Engineer: The target is alkyltransferase-like protein 1 from Ustilaginomycotina: MDAEVFHARVYDLVRDIPSGKVTTYGQIAKLAGYPRHARMVGAALKYLQDTTVPWQRVVGSGGVISERGDGGEGAAHQANLLRSEGVEVVPAQSDRGRWRVHSFAAYAWGT

The starting nanobody, numbered sequentially, is: QVQLVESGGGLVQAGGSLRLSCAASGYTPGIYIMGWFRQAPGKEREGVAAMDTDGDFTLYADSVKGRFTISRDKGKNTVYLQMDSLKPEDTATYYCAADYSDSSGRWRIQWGQGTQVTVSS

Here is the predicted structure of the unmutated complex.
């Protein structure tokens, strides 16, 4: 598998997400042509962020903002960036994360 | 429950090479990505390289492409970072990281203690 092609494709797709909209790691993986690799989308955005890529607009299934093992700092930062774009982020009652996008379907981008 | 042991850091002249290793132990069946981050004084921690456990994907930061190579031992949860053509800008504490699913299915990350890499000019 060509990691450079996957990496570039993911970043291009994420750049296409409009401000005020979100999508999931799984949807980006599907659009990139690698539907089984949602975790690698997360890795590309977590490990190798390009400052021009609006990484905050990619969230977990159902709008969950994933924990990053940093005491909640990264997830809170993502939540604040999304709020600054007009996306409503609320507390989640889920062990997958402490924040989520409220009414995810209202903000969803990409079919 | 996952434990990471790093080694291989040190002092090297610019243009030189180092090889870092990171062995995971404990509950390892849930590990799906292993990789390396680095943090220089006064800077944010940044990703360097990552590899999935199936070997299908490798990711590199643009600043290290062509100079660093991540690899793994098949059948073991050990990853290596071969660092060639080192520059003073590569000076940092290097941390191994393992992304895993715990027994409850939650996505977690475990960090190593860090190993210092210092590149002198």
């Amino acid at each position: 598998m060509d990691a450079e092609v996957f990496h570039a494709r993911v970043y291009d797709l994420v750049r296409d997400i409009p401000s005020g909209k979100v999508t999931t790691y799984g949807q980006i993986a599907k659009l990139a042509g690698y539907p089984r690799h949602a975790r690698m989308v997360g890795a590309a955005l977590k490990y190798l962020q390009d400052t021009t890529v609006p990484w905050q607009r990619v969230v977990g299934s159902g709008g969950v903002i994933s924990e990053r093992g940093d005491g909640g700092e990264g997830a809170a930062h993502q939540a604040n960036l999304l709020r600054s774009e007009g996306v409503e982020v609320v507390p989640a009652q889920s062990d997958r994360g402490r924040w989520r996008v409220h009414s995810f379907a209202a903000y969803a981008w990409g079919t | 429950q996952v434990q990471l042991v790093e080694s291989g850091g040190g002092l090297v002249q610019a243009g030189g090479s180092l090889r870092l290793s990171c062995a995971a132990s404990g509950y390892t069946p849930g590990i799906y990505i292993m990789g390396w981050f680095r943090q220089a004084p006064g800077k944010e921690r940044e990703g360097v390289a990552a590899m999935d456990t199936d070997g299908d994907f490798t990711l590199y930061a643009d600043s290290v492409k062509g100079r660093f190579t991540i690899s793994r031992d098949k059948g073991k949860n050990t990853v290596y970072l071969q660092m060639d053509s080192l520059k003073p800008e590569d000076t940092a504490t290097y941390y191994c990281a393992a992304d895993y699913s715990d027994s409850s299915g939650r996505w977690r990350i475990q960090w190593g203690q860090g190993t210092q890499v210092t590149v002198s000019s």

Analyst: All structures and outcomes here are computational predictions about the binding interface, not measurements.

Engineer: What does the binder edit Phe57→Ile/Leu59→Trp do? In CDR2, Phe57 rests on the target's Phe6, His37 and Met40, and Leu59 on its Ala43 and Ala44.

Analyst: The design is predicted to bind worse than the start, with no reliable pose. Lost aromatic packing at 57 or crowding at 59 could be responsible.

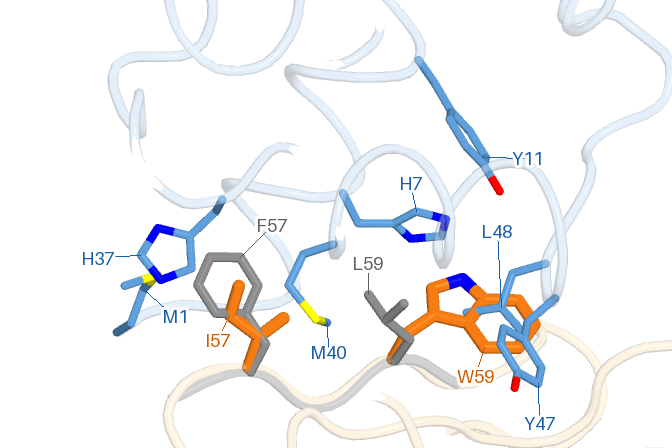
Phe57→Ile/Leu59→Trp overlaid on the earlier pose, with old side chains gray, new ones orange, and target residues including His37, Met40 and Tyr47 blue. Here and below, any dashes link polar atoms that lie close in one sampled model; only those that persist from model to model count as bonds in the text.

Engineer: And Asp56→Asn/Leu59→Phe/Arg106→Lys? Leu59 meets those same alanines, while Asp56 and Arg106 only graze target Met1 and Asp95, respectively.

Analyst: Predicted affinity is lower than the start's. The binder's placement is uncertain, and no single edit can be blamed.

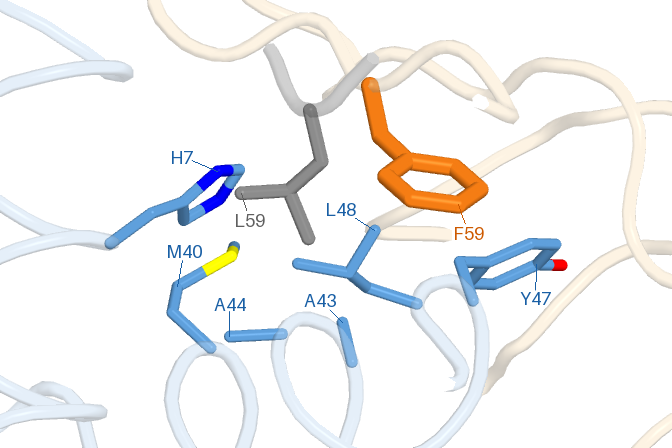
Leu59→Phe beside target Ala43, Ala44 and Tyr47.

Engineer: What about Asp99→Asn in CDR3? The aspartate forms a salt bridge with target Lys46, and both packs against and hydrogen-bonds to target Tyr47.

Analyst: It is predicted to bind more weakly. No dependable pose emerges, but asparagine keeps the size and removes the charge, suggesting that the salt bridge matters.

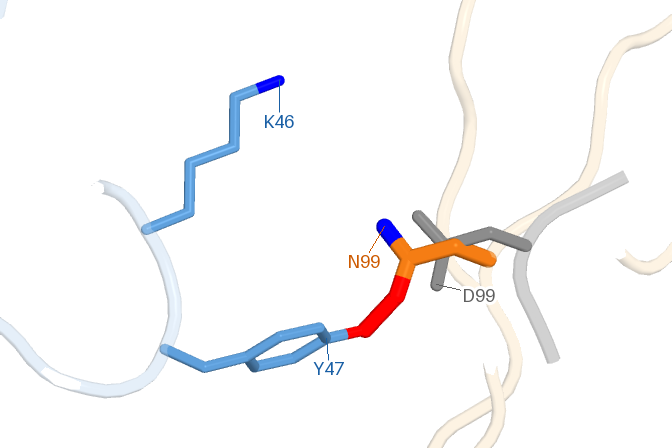
Asp99→Asn with target Lys46 and Tyr47.

Engineer: How does Leu59→Ile fare, where leucine touches target Ala43 and Ala44?

Analyst: Predicted affinity is about the same, so the start remains the running best. Isoleucine contacts target His7, Ala43 and Tyr47, apparently an even trade.

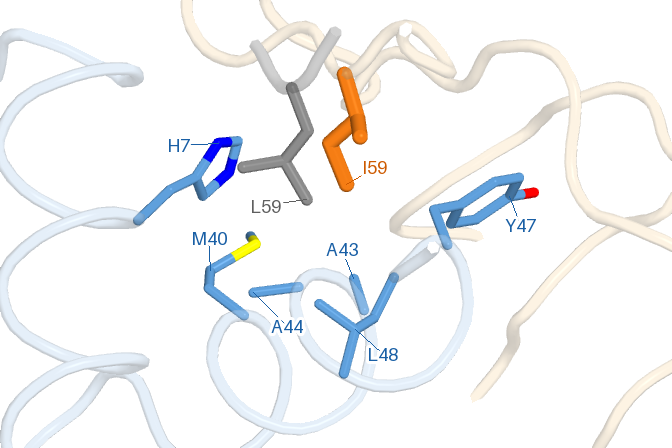
Leu59→Ile among target His7, Ala43, Ala44 and Tyr47.

Engineer: In CDR3, Ile109 leans on target Arg68. What happens with Ile109→Met?

Analyst: The modelled interface improves greatly, making this the running best. Methionine keeps Arg68 and also reaches target Lys46. Its longer, flexible chain probably fits against the hydrocarbon stems of both.

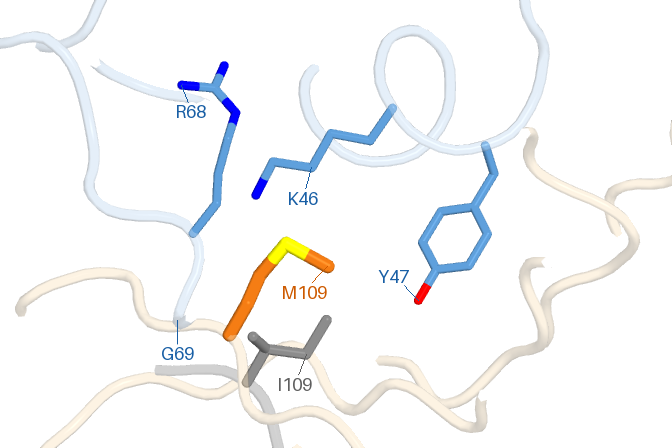
Ile109→Met with target Lys46 and Arg68.

Engineer: With Met109 kept, what of Asp52→Leu? This CDR2 aspartate sits against target Met40.

Analyst: That is expected to be a weaker binder. Leucine still touches Met40, but binder Leu59 loses its contact with target His7, so the edit may disturb neighbouring packing.

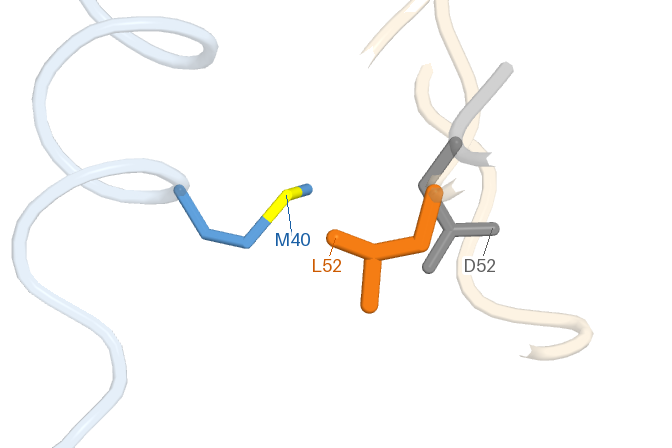
Asp52→Leu beside target Met40.

Engineer: Take Ile33→Trp/Leu59→His/Ser101→Trp. Ile33 in CDR1 contacts target Met40, Ala43 and Tyr47. Leu59 now meets target His7, Ala43, Tyr47 and Leu48, and Ser101 hydrogen-bonds to target Arg39.

Analyst: It is predicted to bind far worse, and cannot be placed with confidence. Two bulky tryptophans and a more polar residue at 59 may suit this surface poorly, though their effects are inseparable.

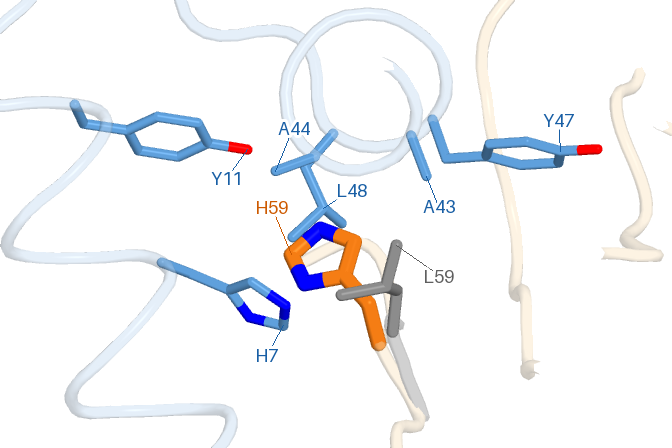
Leu59→His overlaid on the earlier pose, near target His7, Tyr47 and Leu48.

Engineer: And Leu59→Glu/Ala97→Leu? Leu59 has those same partners, and Ala97 in CDR3 just brushes target Tyr47.

Analyst: Predicted affinity is much lower, and the pose is unresolved. Plausible causes are a charge in a largely hydrophobic patch and extra bulk at 97.

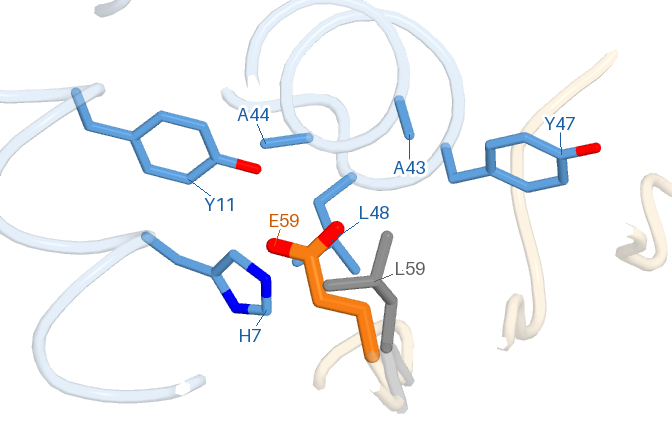
Leu59→Glu on the earlier pose, with target His7, Ala43 and Tyr47.

Engineer: What about Ile33→Val/Ala50→Gly? Both original residues lie against target Tyr47, and Ile33 also meets target Met40 and Ala43.

Analyst: This design is predicted to bind more tightly and becomes the running best. Val33 retains Met40 and Tyr47, while Gly50 hardly reaches Tyr47. Target Gln49 gains hydrogen bonds from the binder's Gly47 backbone and Ser63, plus packing from Ala61. Binder Leu59 loses target Leu48, and Asp99 loses its hydrogen bond to Tyr47. The smaller side chains may let the binder settle toward Gln49.

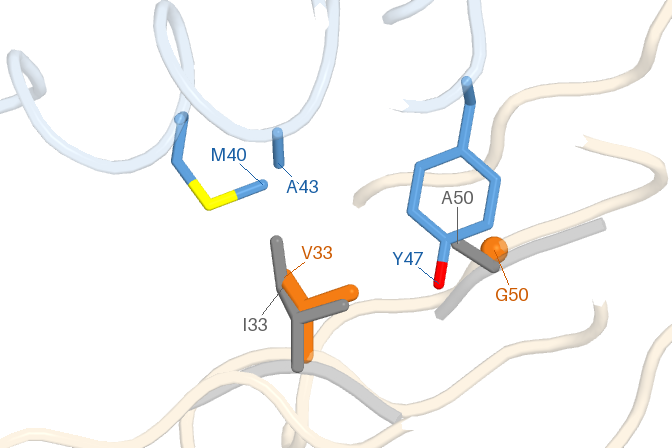
Ile33→Val/Ala50→Gly with target Met40, Ala43 and Tyr47.

Engineer: From there, how does Tyr32→Asp do? The CDR1 tyrosine rests on target Arg39.

Analyst: The modelled interface deteriorates sharply. Aspartate keeps the contact and adds a salt bridge to Arg39, but binder Val33 loses target Tyr47. The ring probably provides support that a charge pair cannot replace.

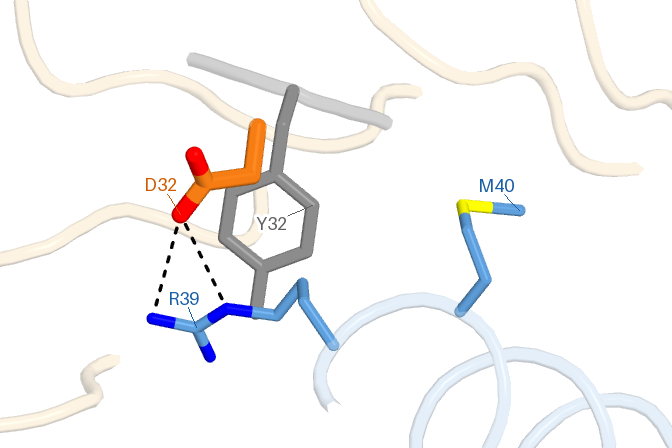
Tyr32→Asp beside target Arg39 and Met40.

Engineer: Consider Phe57→Ser/Leu59→Tyr. Phe57 currently touches target Ala3, Phe6 and Met40, and Leu59 touches target His7, Ala43, Ala44 and Tyr47.

Analyst: It is expected to be a much weaker binder, with no trustworthy pose. Serine likely gives up hydrophobic coverage, and tyrosine may be too large for position 59.

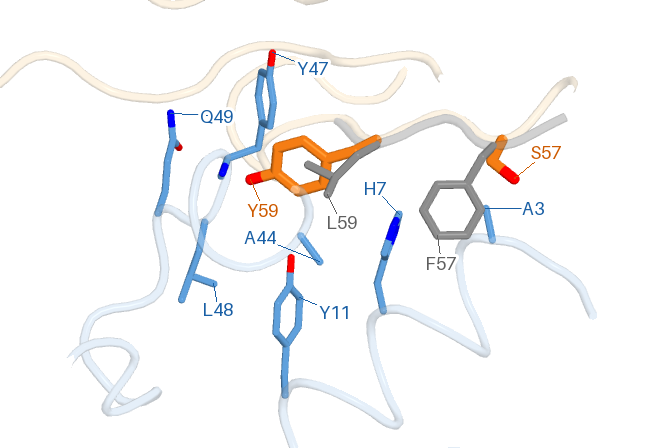
Phe57→Ser/Leu59→Tyr on the earlier pose, near target Ala3, His7 and Tyr47.

Engineer: And Leu59→Asn alone, against that same patch?

Analyst: It is predicted to bind far more weakly. Its contacts are uncertain, but asparagine is close to leucine in size, which points to polarity as the problem.

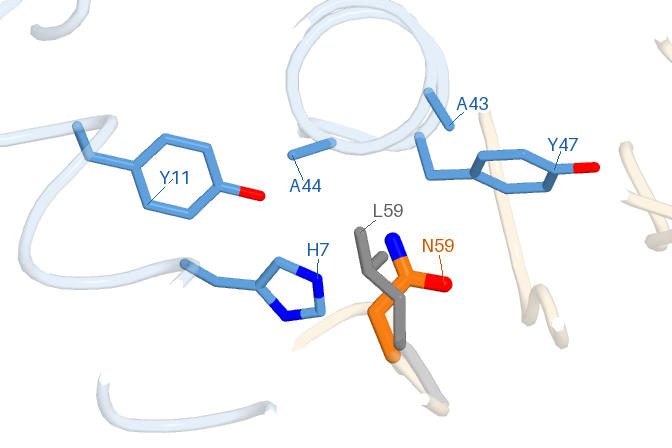
Leu59→Asn on the earlier pose, with target His7, Ala44 and Tyr47.

Engineer: What does Gly35→Ala/Ala97→Pro/Arg106→Lys do? Gly35 and Ala97 skim target Tyr47, while Arg106 now lies against target Asp95 and Arg96.

Analyst: Predicted affinity is far lower, without a settled pose to explain it. Crowding near Tyr47, backbone strain from proline or lysine's shorter reach could each contribute.

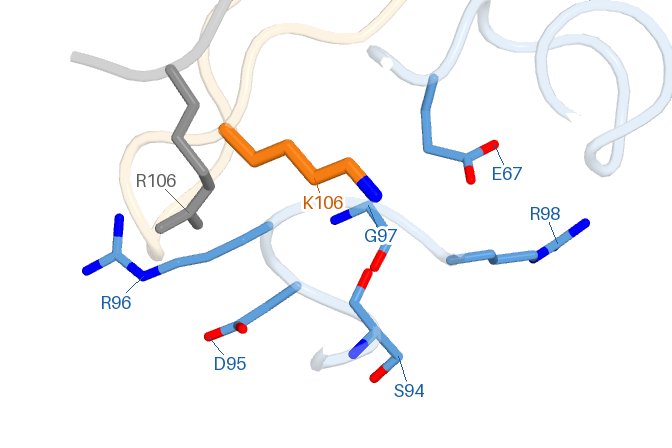
Arg106→Lys on the earlier pose, near target Asp95 and Arg96.

Engineer: How about Phe57→Trp/Ser101→Glu/Trp107→Asp? Phe57 covers target Ala3, Phe6 and Met40. In CDR3, Ser101 hydrogen-bonds to target Arg39, and Trp107 contacts target Tyr25, Ala38 and Arg39.

Analyst: It is predicted to bind better, and all three edits join the running best. Trp57 spreads over target Met1, His7, Met40 and Ala43, hydrogen-bonding to His7. Glu101 and Asp107 both form salt bridges with Arg39, and binder Tyr32 gains Met40. The larger ring and the complementary charges may both help, but neither is isolated.

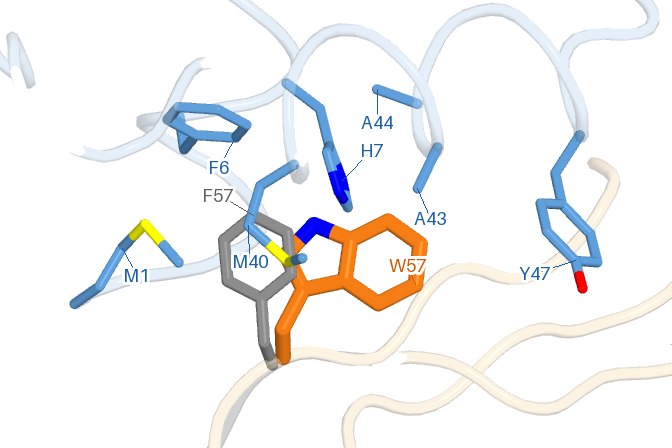
Phe57→Trp among target Met1, His7, Met40 and Ala43.

Engineer: What does Leu59→Ile do in this setting, where leucine meets target His7, Ala44 and Tyr47?

Analyst: Predicted affinity is higher, so Ile59 is carried forward. It keeps His7 and Tyr47 but drops Ala44, and binder Ser63 loses its hydrogen bond to target Gln49. These contacts do not explain the gain. Since the edit is neutral in the starting design, its shape may suit the altered surroundings, perhaps Trp57.

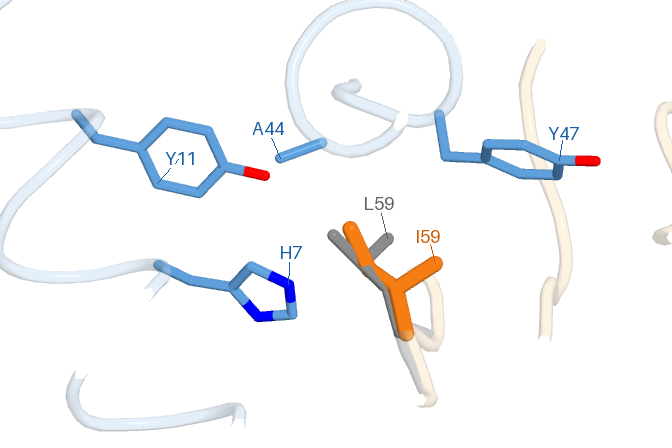
Leu59→Ile with target His7, Ala44 and Tyr47.

Engineer: And Ala97→Tyr, where alanine makes only glancing contact with target Tyr47?

Analyst: The modelled interface deteriorates greatly. Tyrosine reaches target Lys46, and binder Ala49 gains a backbone hydrogen bond to Tyr47. However, binder Gly35 and Gly47 lose their backbone hydrogen bonds to target Tyr47 and Gln49, and binder Arg45 loses its salt bridge to target Asp70. The large ring probably shifts the binder out of register.

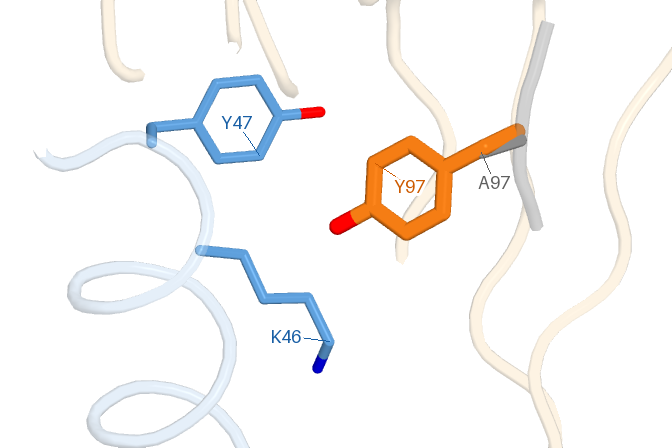
Ala97→Tyr beside target Lys46 and Tyr47.

Engineer: Which design is best overall?

Analyst: The one carrying Ile33→Val/Ala50→Gly/Phe57→Trp/Leu59→Ile/Ser101→Glu/Trp107→Asp/Ile109→Met, which is predicted to bind far more tightly than the start and has a confidently modelled interface.

Its sequence is: QVQLVESGGGLVQAGGSLRLSCAASGYTPGIYVMGWFRQAPGKEREGVAGMDTDGDWTIYADSVKGRFTISRDKGKNTVYLQMDSLKPEDTATYYCAADYEDSSGRDRMQWGQGTQVTVSS

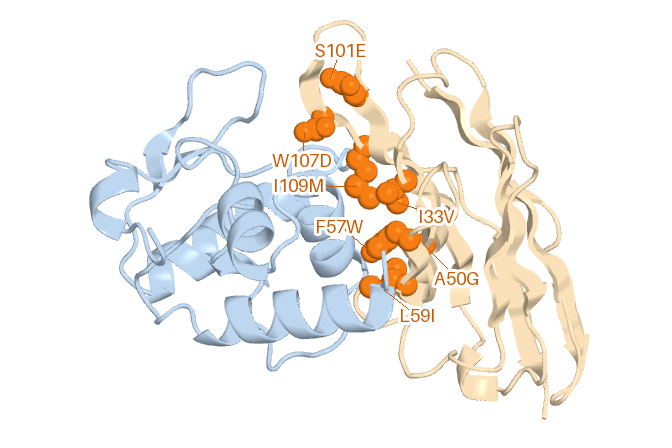
The whole final complex, with the target pale blue, the binder pale orange and side chains that differ from the start as orange spheres.

Engineer: What does this target want from a binder?

Analyst: The predictions favor hydrophobic packing on the target's helices, bordered by matching charges. Around target His7, Met40 and Tyr47, that means a large aromatic at binder position 57 and a branched aliphatic at 59. Near Tyr47 they favor small residues: Val33 and Gly50 as a pair, and alanine at 97.

For the target's basic residues, they favor binder Asp99 paired with Lys46, and a flexible Met109 across Lys46 and Arg68. At target Arg39, they favor keeping binder Tyr32, with acids at 101 and 107, although those acids appear only together with Trp57.

They disfavor polar, charged or aromatic residues at 59 and larger ones at 97, though much of that evidence comes from combined edits. They also disfavor neutralizing Asp99, putting leucine at 52, and trading the Tyr32 ring for a salt bridge.